An arginine projects from a helix of the target, an acyl-CoA thioesterase from Halieaceae, with acidic residues on one side and a hydrophobic patch running toward a strand on the other. The binder facing this site is an antibody Fv. All structures and effects on binding here are computed, so they are plausible guesses rather than measurements.

Target sequence: MPAFETTIKPRFYETDGLGHISNTVIPAWFEIGRTEFLQSLAGGPGARRRVWLTASIQIDYVAETFYGSDVSVRVTDVKVGNTSLTLFGELWQDGKLTARGSSVLVHMAGEGGGKAPVPDDIREAIAAQFA

Starting design: VH: EVQLQQSGAELVKPGASVKLSCTASGFTSSVISIHWVKQRPEQGLEWIGRIFISDGHKKYDPKFQGKATITADTSSNTAYLQLSSLTSEDTAVYYCARLNPKDYWGQGTTLTVSS VL: DIVLTQSQKFMSTSVGDRVSVTCKASQNVGNKVAWYQQKPGQSPKALIYSASTRYSGVPDRFTGSGSGTDFTLTISNVQSEDLAEYFCQQYANSLLTFGGGTKLEIK

Co-folded model of the target and the binder:
């Protein structure tokens, strides 16, 4: 039941000395997922560009992720604050959960403007996508 | 499973205020927006406004500004609609709902304003 | 506010017929239109969103069409349980509005 999903094909150079995907790759894959998710909320080409600052990330490594099979990156829930979003995500490979994480993103008013409220159109898009 | 449970019918006098409630349960997402909709007898649906329960962010249709106050209590997943300075024009069924594209409606609360 | 006009307040039809309920928006709403059914004594129930997408459990005889300003809900093979009022609703911006409704009578 993920609200957003994208697929990543692991690369050989992303492996560690133990034959698994390096733990330092996992945050980058979560970043791909949340970037694509945020782009999907913006409504496509010509939509107003929003600036989001990553304030924190948290990752739990649940199982090993391996080279040779595609990985599903999912955004499973969103918590909407006044100026921030908390995105919850999962990595899945071959039907198994391999990582779980969260990211806090702060909405920034244009250059030099500090924090700004999450825009109404973004709130409505998130509400429409999640139960 | 997923439910919006509304408070019971109200009979009130003109000039009074009333506060209606709507409690959400069974949702799997932390993003909950609750809309309020008015339906006068034998008439159509009027959107009043909506609130995000998590941080209280709200919007109103301009014609309900000053009449309606929408609030929420995050700990109980409850939204409230307060109507002030009641008149006979406020006699209606009031629904809370999750909308667009979600479709969950409460059972409605009948408000009768009568002298 | 974006005004939605349902020009026919009442329509009468027979079981098995095809009927179309129209909705005109005062400005372009893209495909951000939903259709609701309200049977007597019940809460509204959504049929269609995004102009043409059926909600889960909605019979195939209900179809939505249109974009921009002109929208249609078509009920093919009308059944006796389709006795209801039908509303269009736009959500193109954060100020939602409903059409005035069309009551469908079945002979």
């Amino acid at each position: 039941m993920p609200a957003f999903e994208t697929t990543i094909k692991p690369r050989f150079y992303e492996t560690d000395g133990l034959g698994h995907i390096s733990n330092t790759v996992i945050p980058a894959w979560f970043e791909i997922g949340r970037t694509e998710f945020l782009q999907s909320l913006a409504g496509g080409p010509g939509a107003r560009r929003r600036v989001w600052l990553t304030a924190s990330i948290q990752i739990d490594y649940v199982a090993e992720t391996f080279y040779g099979s595609d990985v599903s990156v999912r955004v499973t829930d969103v918590k909407v604050g006044n100026t921030s979003l908390t995105l919850f995500g999962e990595l899945w490979q071959d039907g198994k959960l391999t990582a779980r994480g969260s990211s806090v993103l702060v909405h920034m008013a244009g250059e030099g403007g500090g924090k700004a409220p999450v825009p109404d159109d973004i709130r409505e898009a998130i509400a429409a996508q999640f139960a | 499973e997923v439910q919006l449970q509304q408070s019971g019918a109200e009979l009130v006098k003109p000039g009074a205020s009333v506060k209606l409630s709507c409690t959400a349960s069974g949702f799997t997402s932390s993003v909950i927006s609750i809309h309020w909709v008015k339906q006068r007898p034998e008439q159509g649906l009027e959107w009043i406004g909506r609130i995000f329960i998590s941080d209280g962010h709200k919007k109103y249709d301009p014609k309900f500004q000053g009449k309606a106050t929408i609030t929420a209590d995050t700990s109980s997943n409850t939204a409230y609609l307060q109507l002030s300075s009641l008149t006979s024009e406020d006699t209606a069924v009031y629904y809370c709902a999750r909308l667009n594209p979600k479709d969950y409606w409460g059972q409605g609360t009948t408000l009768t304003v009568s002298s | 506010d974006i005004v939605l006009t349902q020009s026919q307040k009442f329509m009468s039809t027979s079981v098995g017929d095809r009927v179309s309920v129209t909705c005109k928006a005062s400005q372009n709403v893209g495909n951000k239109v939903a259709w609701y059914q309200q049977k007597p004594g019940q809460s509204p129930k959504a049929l269609i969103y995004s102009a043409s997408t059926r909600y889960s459990g909605v019979p195939d005889r209900f179809t939505g069409s249109g974009s921009g300003t002109d929208f249609t809900l078509t009920i093919s093979n009308v059944q006796s349980e389709d006795l209801a009022e039908y509303f269009c609703q736009q959500y193109a911006n954060s100020l939602l509005t409903f059409g005035g409704g069309t009551k469908l009578e079945i002979k």

H: and L: mark the binder's heavy and light chains, and residues without a prefix are the target's. Numbering is sequential along each chain. Each mutant is built on and compared with the working design, the best so far.

Does L:Ser94Asn hurt binding? This CDR-L3 serine only grazes Asp120 and Glu124. Yes, predicted binding weakens, and the serine stays. The mutant cannot be placed reliably on the target; perhaps the larger side chain fits poorly beside the helix.

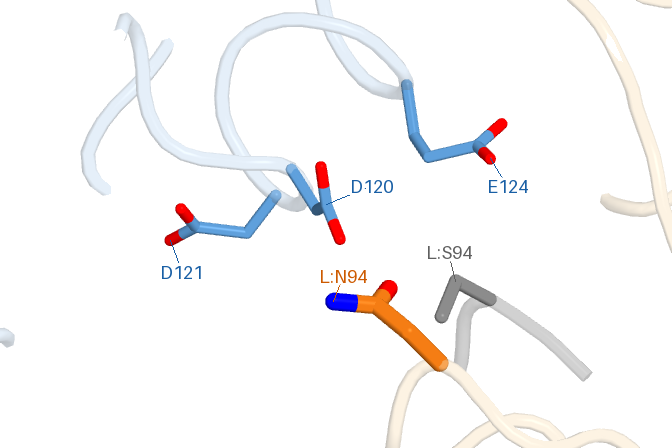
L:Ser94Asn near Asp120, Asp121 and Glu124, with the old side chain gray, the new one orange and target residues blue. Here and below, any dashes link polar atoms that lie close in one sampled model; only those that persist from model to model count as bonds in the text.

How does H:Ser54Leu alter the interaction? This CDR-H2 serine hydrogen-bonds to the backbone of Val80. The modelled interaction is diminished, so the change is discarded. No dependable pose emerges, but leucine has no hydroxyl to offer the strand, which may explain the loss.

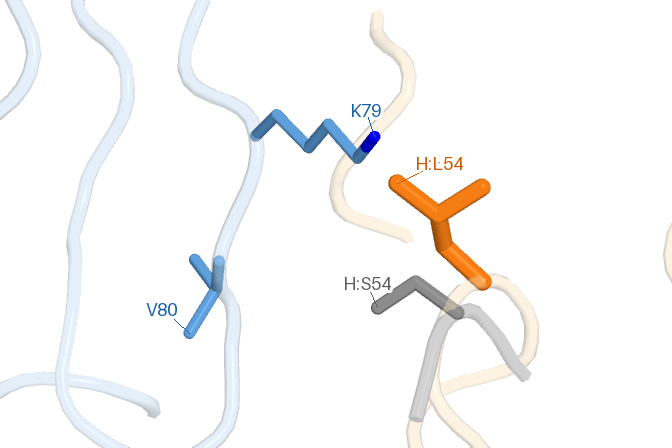
H:Ser54Leu beside Lys79 and Val80.

Would dropping H:Asn100Thr mean missing a better binder? The asparagine, in CDR-H3, brushes Ala128. No, drop it; predicted binding declines. The mutant's placement is uncertain, and so faint an original contact does not explain the result.

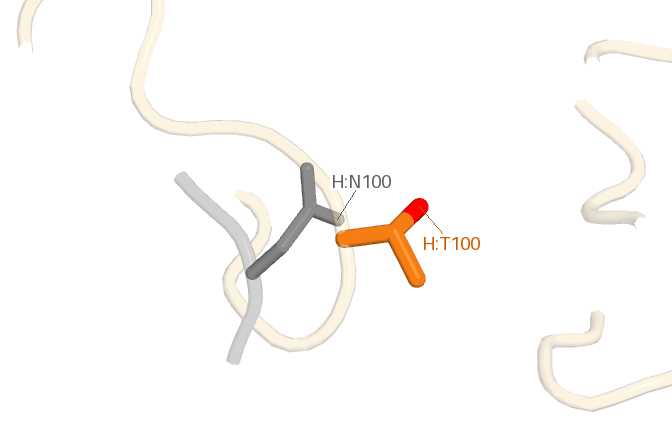
H:Asn100Thr, with no target residue near enough to draw.

Does L:Ser94Ala, at the serine skimming Asp120 and Glu124, hurt binding? No, computed binding is essentially unchanged, and the working design stands. Alanine just reaches Glu124, while H:Ser30 loses its bond to Val78 and H:Val31 its contact with Val80. The hydroxyl at L:Ser94 seems dispensable.

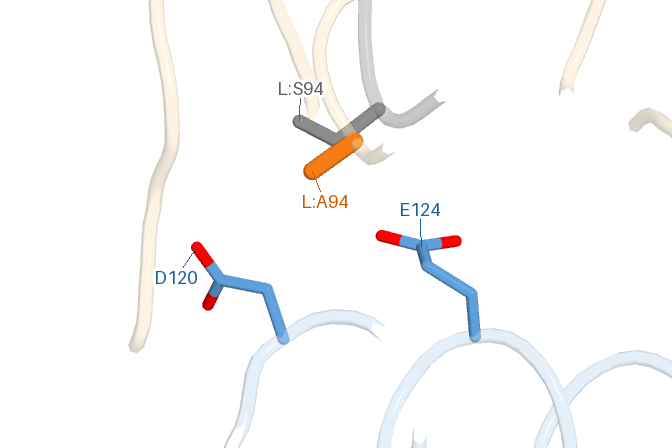
L:Ser94Ala beside Asp120 and Glu124.

What does L:Ser94Lys do to the interaction? It puts a positive charge where serine lightly meets Asp120 and Glu124. The predicted interaction is diminished, and serine remains. There is no trustworthy pose, but with alanine tolerated and asparagine disfavored, small size may matter more here than complementary charge.

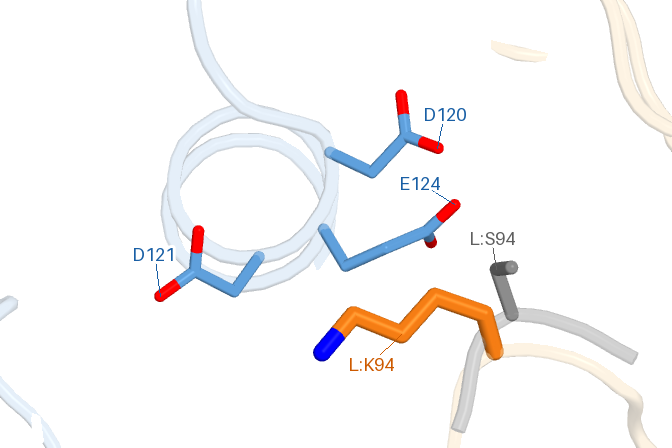
L:Ser94Lys near Asp120, Asp121 and Glu124.

Would skipping H:Phe52Trp mean missing a better binder? This CDR-H2 phenylalanine rests against Arg123 and Ala127. Yes, keep it; it is predicted to bind far better and becomes the working design. Tryptophan retains those contacts and reaches Val80 and Ile126, probably filling the space between helix and strand more fully. H:Val31 trades Val80 for Phe130, and the gain comes despite lost hydrogen bonds from H:Ser29 to Asp77 and H:Ser30 to Val78.

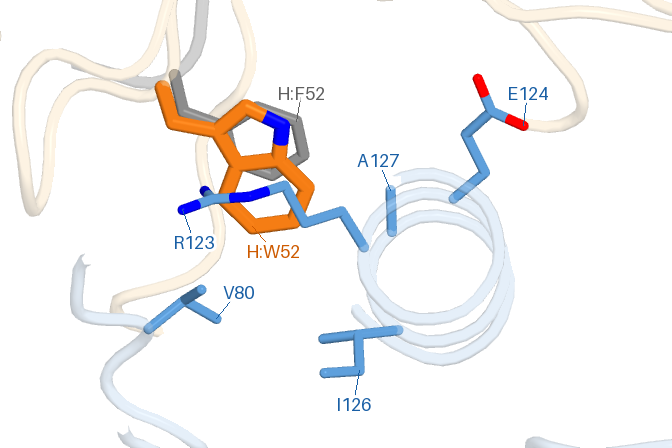
H:Phe52Trp among Val80, Arg123, Ile126 and Ala127.

Does H:Ser54Asn + H:Arg98Thr hurt binding? The serine bonds to the backbone of Val80, and the CDR-H3 arginine to that of Ala127 and Phe130. Yes, predicted binding falls sharply, and neither change is kept. No reliable pose results. Threonine may be too short to reach the helix end, but either change could be responsible.

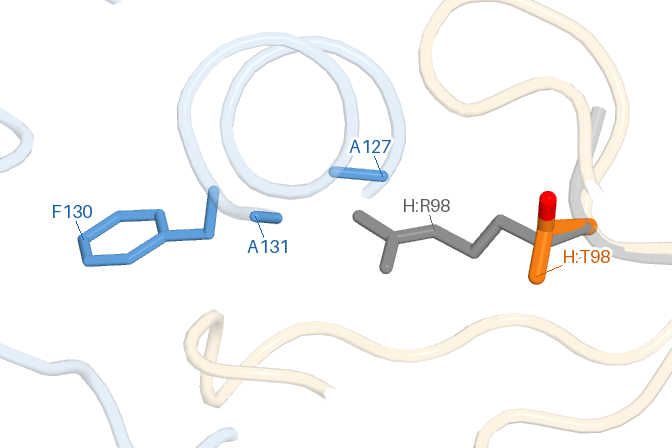
H:Arg98Thr, laid onto the earlier design's pose, near Ala127, Phe130 and Ala131.

How does H:Lys59Tyr affect the interaction? This CDR-H2 lysine forms a salt bridge with Asp120. The computed interaction is greatly diminished, so lysine stays. The mutant's position is unresolved, but a neutral ring cannot replace the charge pairing, a likely cause.

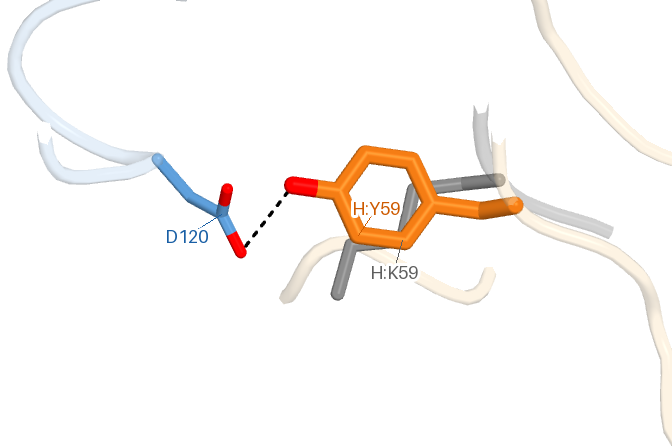
H:Lys59Tyr beside Asp120.

Would leaving out H:Ser30Leu + L:Ala92Ser cost us a better binder? The CDR-H1 serine hydrogen-bonds to Asp77 through both backbone and side chain, while the CDR-L3 alanine has no lasting target contact. Yes; predicted binding improves, and both changes enter the working design. Leucine keeps the backbone bond and lies against Asp77, Lys79 and Phe88, while L:Ser92 stays off the target. H:Ser29 regains its bond to Asp77, though its bond to Ala131 goes, as does H:Phe27's contact there. Leucine's packing is a plausible reason, but neither change is tested alone.

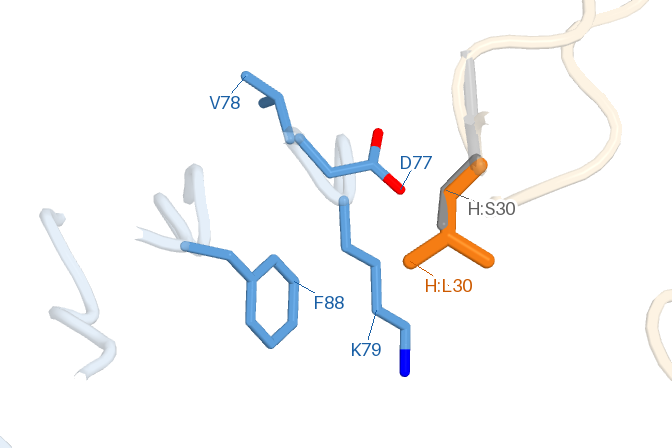
H:Ser30Leu among Asp77, Val78, Lys79 and Phe88.

Does H:Val31Met + H:Asp55Leu hurt binding? The CDR-H1 valine nestles against Val78, Ile126 and Phe130. The CDR-H2 aspartate touches Gly81, bonds to the Asn82 backbone and forms a salt bridge with Arg123. Yes, modelled binding suffers badly, and the pair is discarded. With no credible pose, crowding by methionine and loss of the charge both remain possible causes.

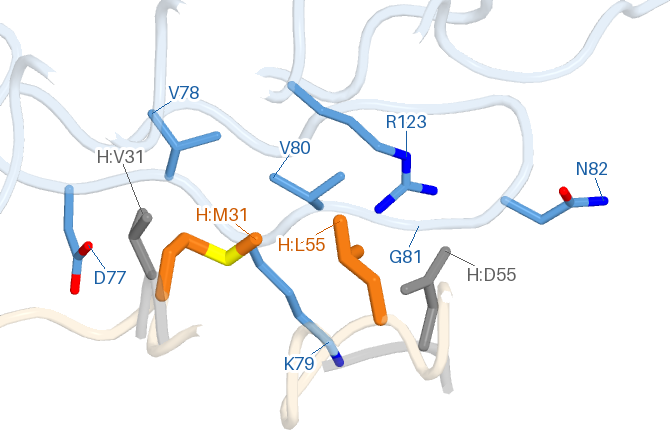
H:Val31Met + H:Asp55Leu, laid onto the earlier design's pose, near Val78, Gly81, Asn82 and Arg123.

How does H:Asp55Glu + H:Pro101Val alter the interaction? The aspartate links Gly81 and Asn82 with Arg123, and the CDR-H3 proline leans on Ala128. The predicted interaction is much diminished, so both originals stay. The complex cannot be modelled with confidence. Glutamate may be too long despite keeping the charge, or losing proline may reshape CDR-H3.

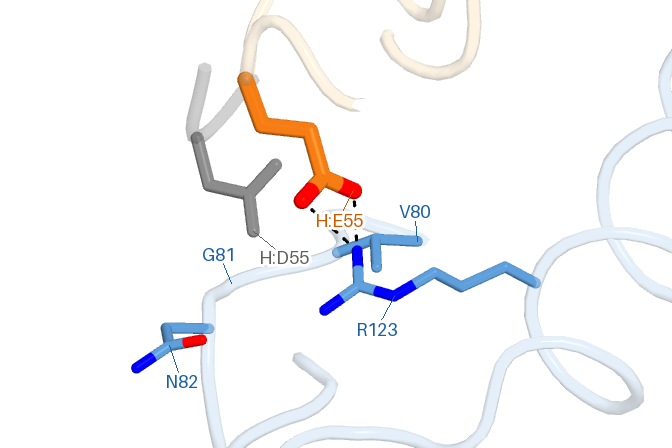
H:Asp55Glu near Val80, Gly81, Asn82 and Arg123.

Would dropping L:Val33Leu mean missing a better binder? This CDR-L1 valine makes no consistent contact with the target. No, it is expected to bind about the same and is not carried forward. Leucine also stays clear, which probably explains the indifference.

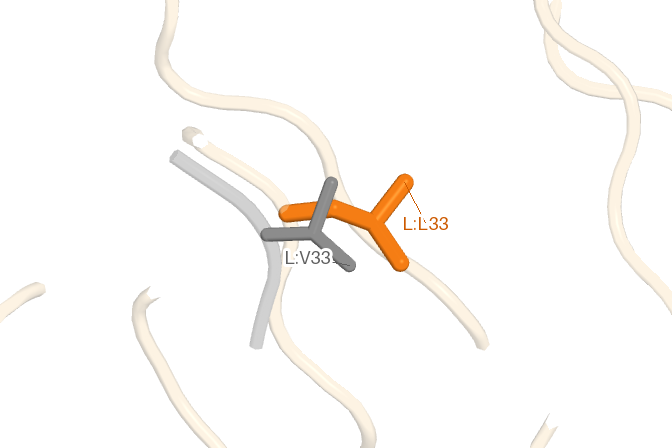
L:Val33Leu, with no target residue near enough to draw.

Does H:Asp55Ser hurt binding? Here the aspartate that meets Gly81, Asn82 and Arg123 changes alone. Yes, predicted binding drops steeply, and aspartate is retained. No firm pose is found, but a small polar group seems a poor substitute for a carboxylate that can both pair with arginine and accept a backbone hydrogen bond.

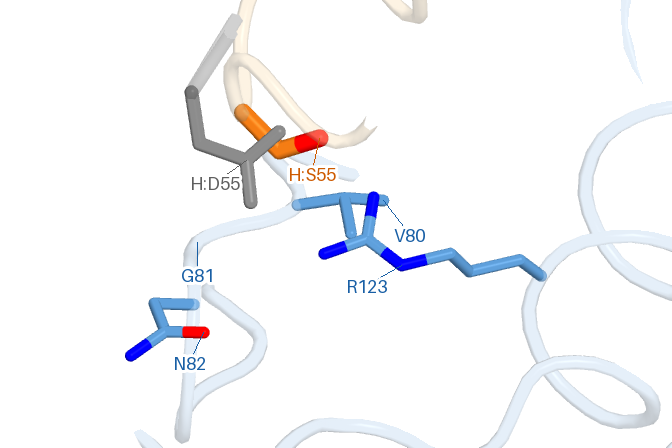
H:Asp55Ser, laid onto the earlier design's pose, near Val80, Gly81, Asn82 and Arg123.

What does H:Ser29Trp do to the interaction? This CDR-H1 serine bonds to Asp77 and touches Phe130. The modelled interaction is greatly diminished, and serine stays. Tryptophan spreads over Thr76, Asp77, Phe130 and Ala131 and bonds to the Ala131 backbone, while H:Arg98 loses its own bond there. The hydrogen bond to Asp77 is gone too, but the contacts do not fully explain so large a decline.

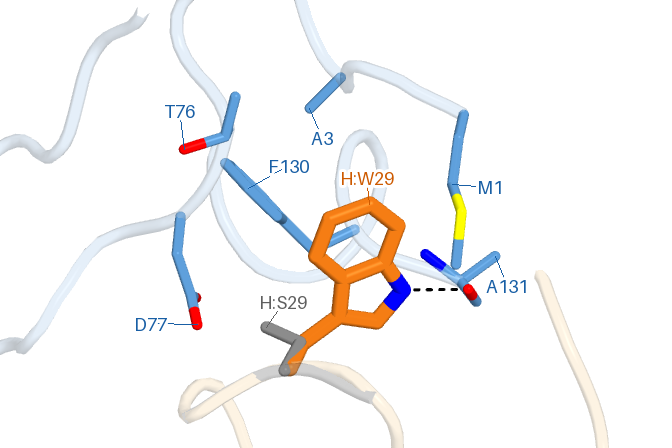
H:Ser29Trp near Thr76, Asp77, Phe130 and Ala131.

Would passing over H:Lys102Ile mean missing a better binder? This CDR-H3 lysine lies against Phe130 and Ala131. Yes, keep it; computed binding improves, and it joins the working design. Isoleucine has no stable target contact, but H:Leu99 now settles onto Ala127, Phe130 and Ala131, while H:Arg98 gives up its bonds to the Phe130 and Ala131 backbone. The benefit looks indirect, perhaps a loop rearrangement that brings leucine onto a nonpolar surface.

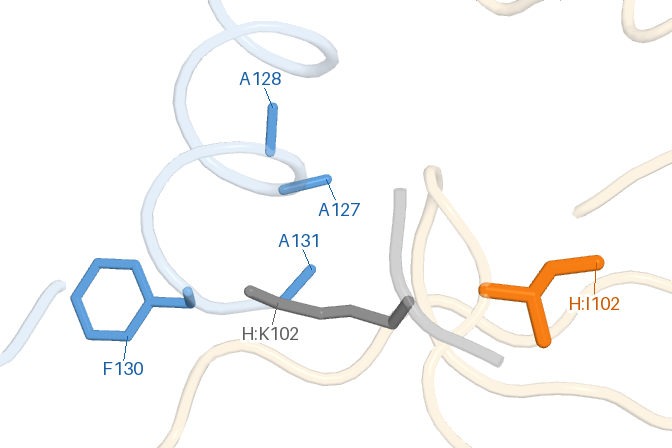
H:Lys102Ile near Ala127, Ala128, Phe130 and Ala131.

Does H:Leu30Thr + L:Ser94Gly hurt binding? The leucine covers Asp77, Lys79 and Phe88, and the serine now rests on Glu124. Yes, predicted binding is far weaker, and neither change is kept. Threonine preserves the backbone bond to Asp77 and adds hydrogen bonds to Asp77 and Val78, but no longer reaches Lys79 or Phe88. Glycine scarcely meets Glu124, H:Asn100 loses its bond to that residue, and H:Leu99 leaves Ala131. The new bonds apparently cannot offset these losses, though the effects of the two changes cannot be separated.

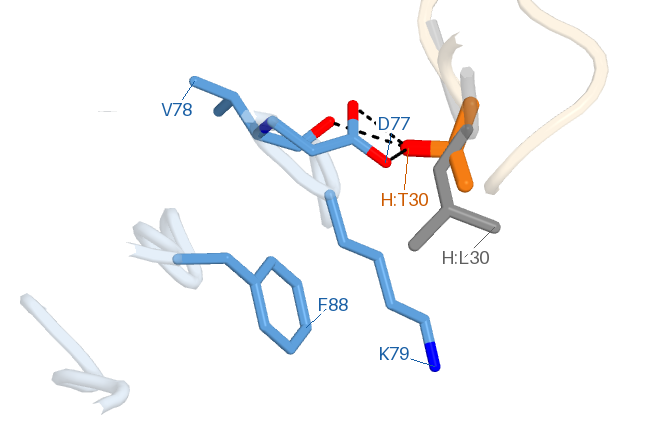
H:Leu30Thr among Asp77, Val78, Lys79 and Phe88.

The best design overall carries H:Ser30Leu + H:Phe52Trp + H:Lys102Ile + L:Ala92Ser. Its interface is modelled with confidence, and it is predicted to bind far better than the starting design.

Final design: VH: EVQLQQSGAELVKPGASVKLSCTASGFTSLVISIHWVKQRPEQGLEWIGRIWISDGHKKYDPKFQGKATITADTSSNTAYLQLSSLTSEDTAVYYCARLNPIDYWGQGTTLTVSS VL: DIVLTQSQKFMSTSVGDRVSVTCKASQNVGNKVAWYQQKPGQSPKALIYSASTRYSGVPDRFTGSGSGTDFTLTISNVQSEDLAEYFCQQYSNSLLTFGGGTKLEIK

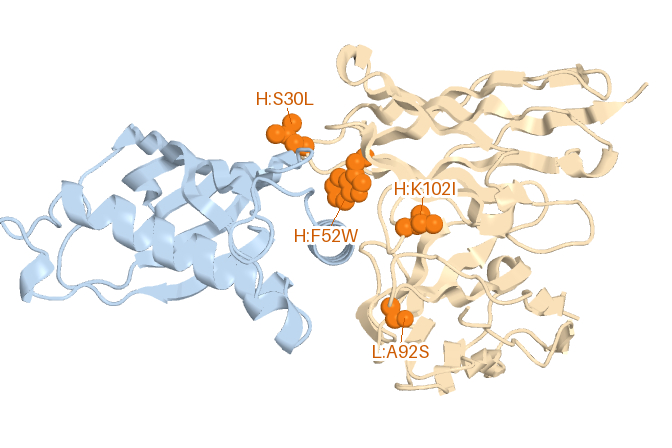
The final complex, with the target pale blue, the binder pale orange and side chains that differ from the start as orange spheres.

Against this target, the predictions favor a heavy-chain interface with a hydrophobic center. H:Trp52 spans helix and strand, H:Val31 sits by Ile126 and Phe130, and H:Leu30 reaches Lys79 and Phe88. H:Leu99 covers the helix end, apparently helped by H:Ile102. Around that center they favor matched charges: H:Asp55 for Arg123 and H:Lys59 for Asp120, with the untested H:Arg50 pairing with Asp120 and Glu124. Small hydrogen-bonding side chains suit H:Ser29 and H:Ser54, and serine or alanine suits light-chain position 94.

They disfavor removing the charge of H:Asp55 or H:Lys59, adding bulk at those small positions, and replacing H:Asn100 with threonine. Changes at H:Val31, H:Arg98 and H:Pro101 are seen only in losing pairs, so they warrant caution without being ruled out. Extra contacts alone are a poor guide: tryptophan is favored between Val80 and Ala127, yet strongly disfavored beside Asp77.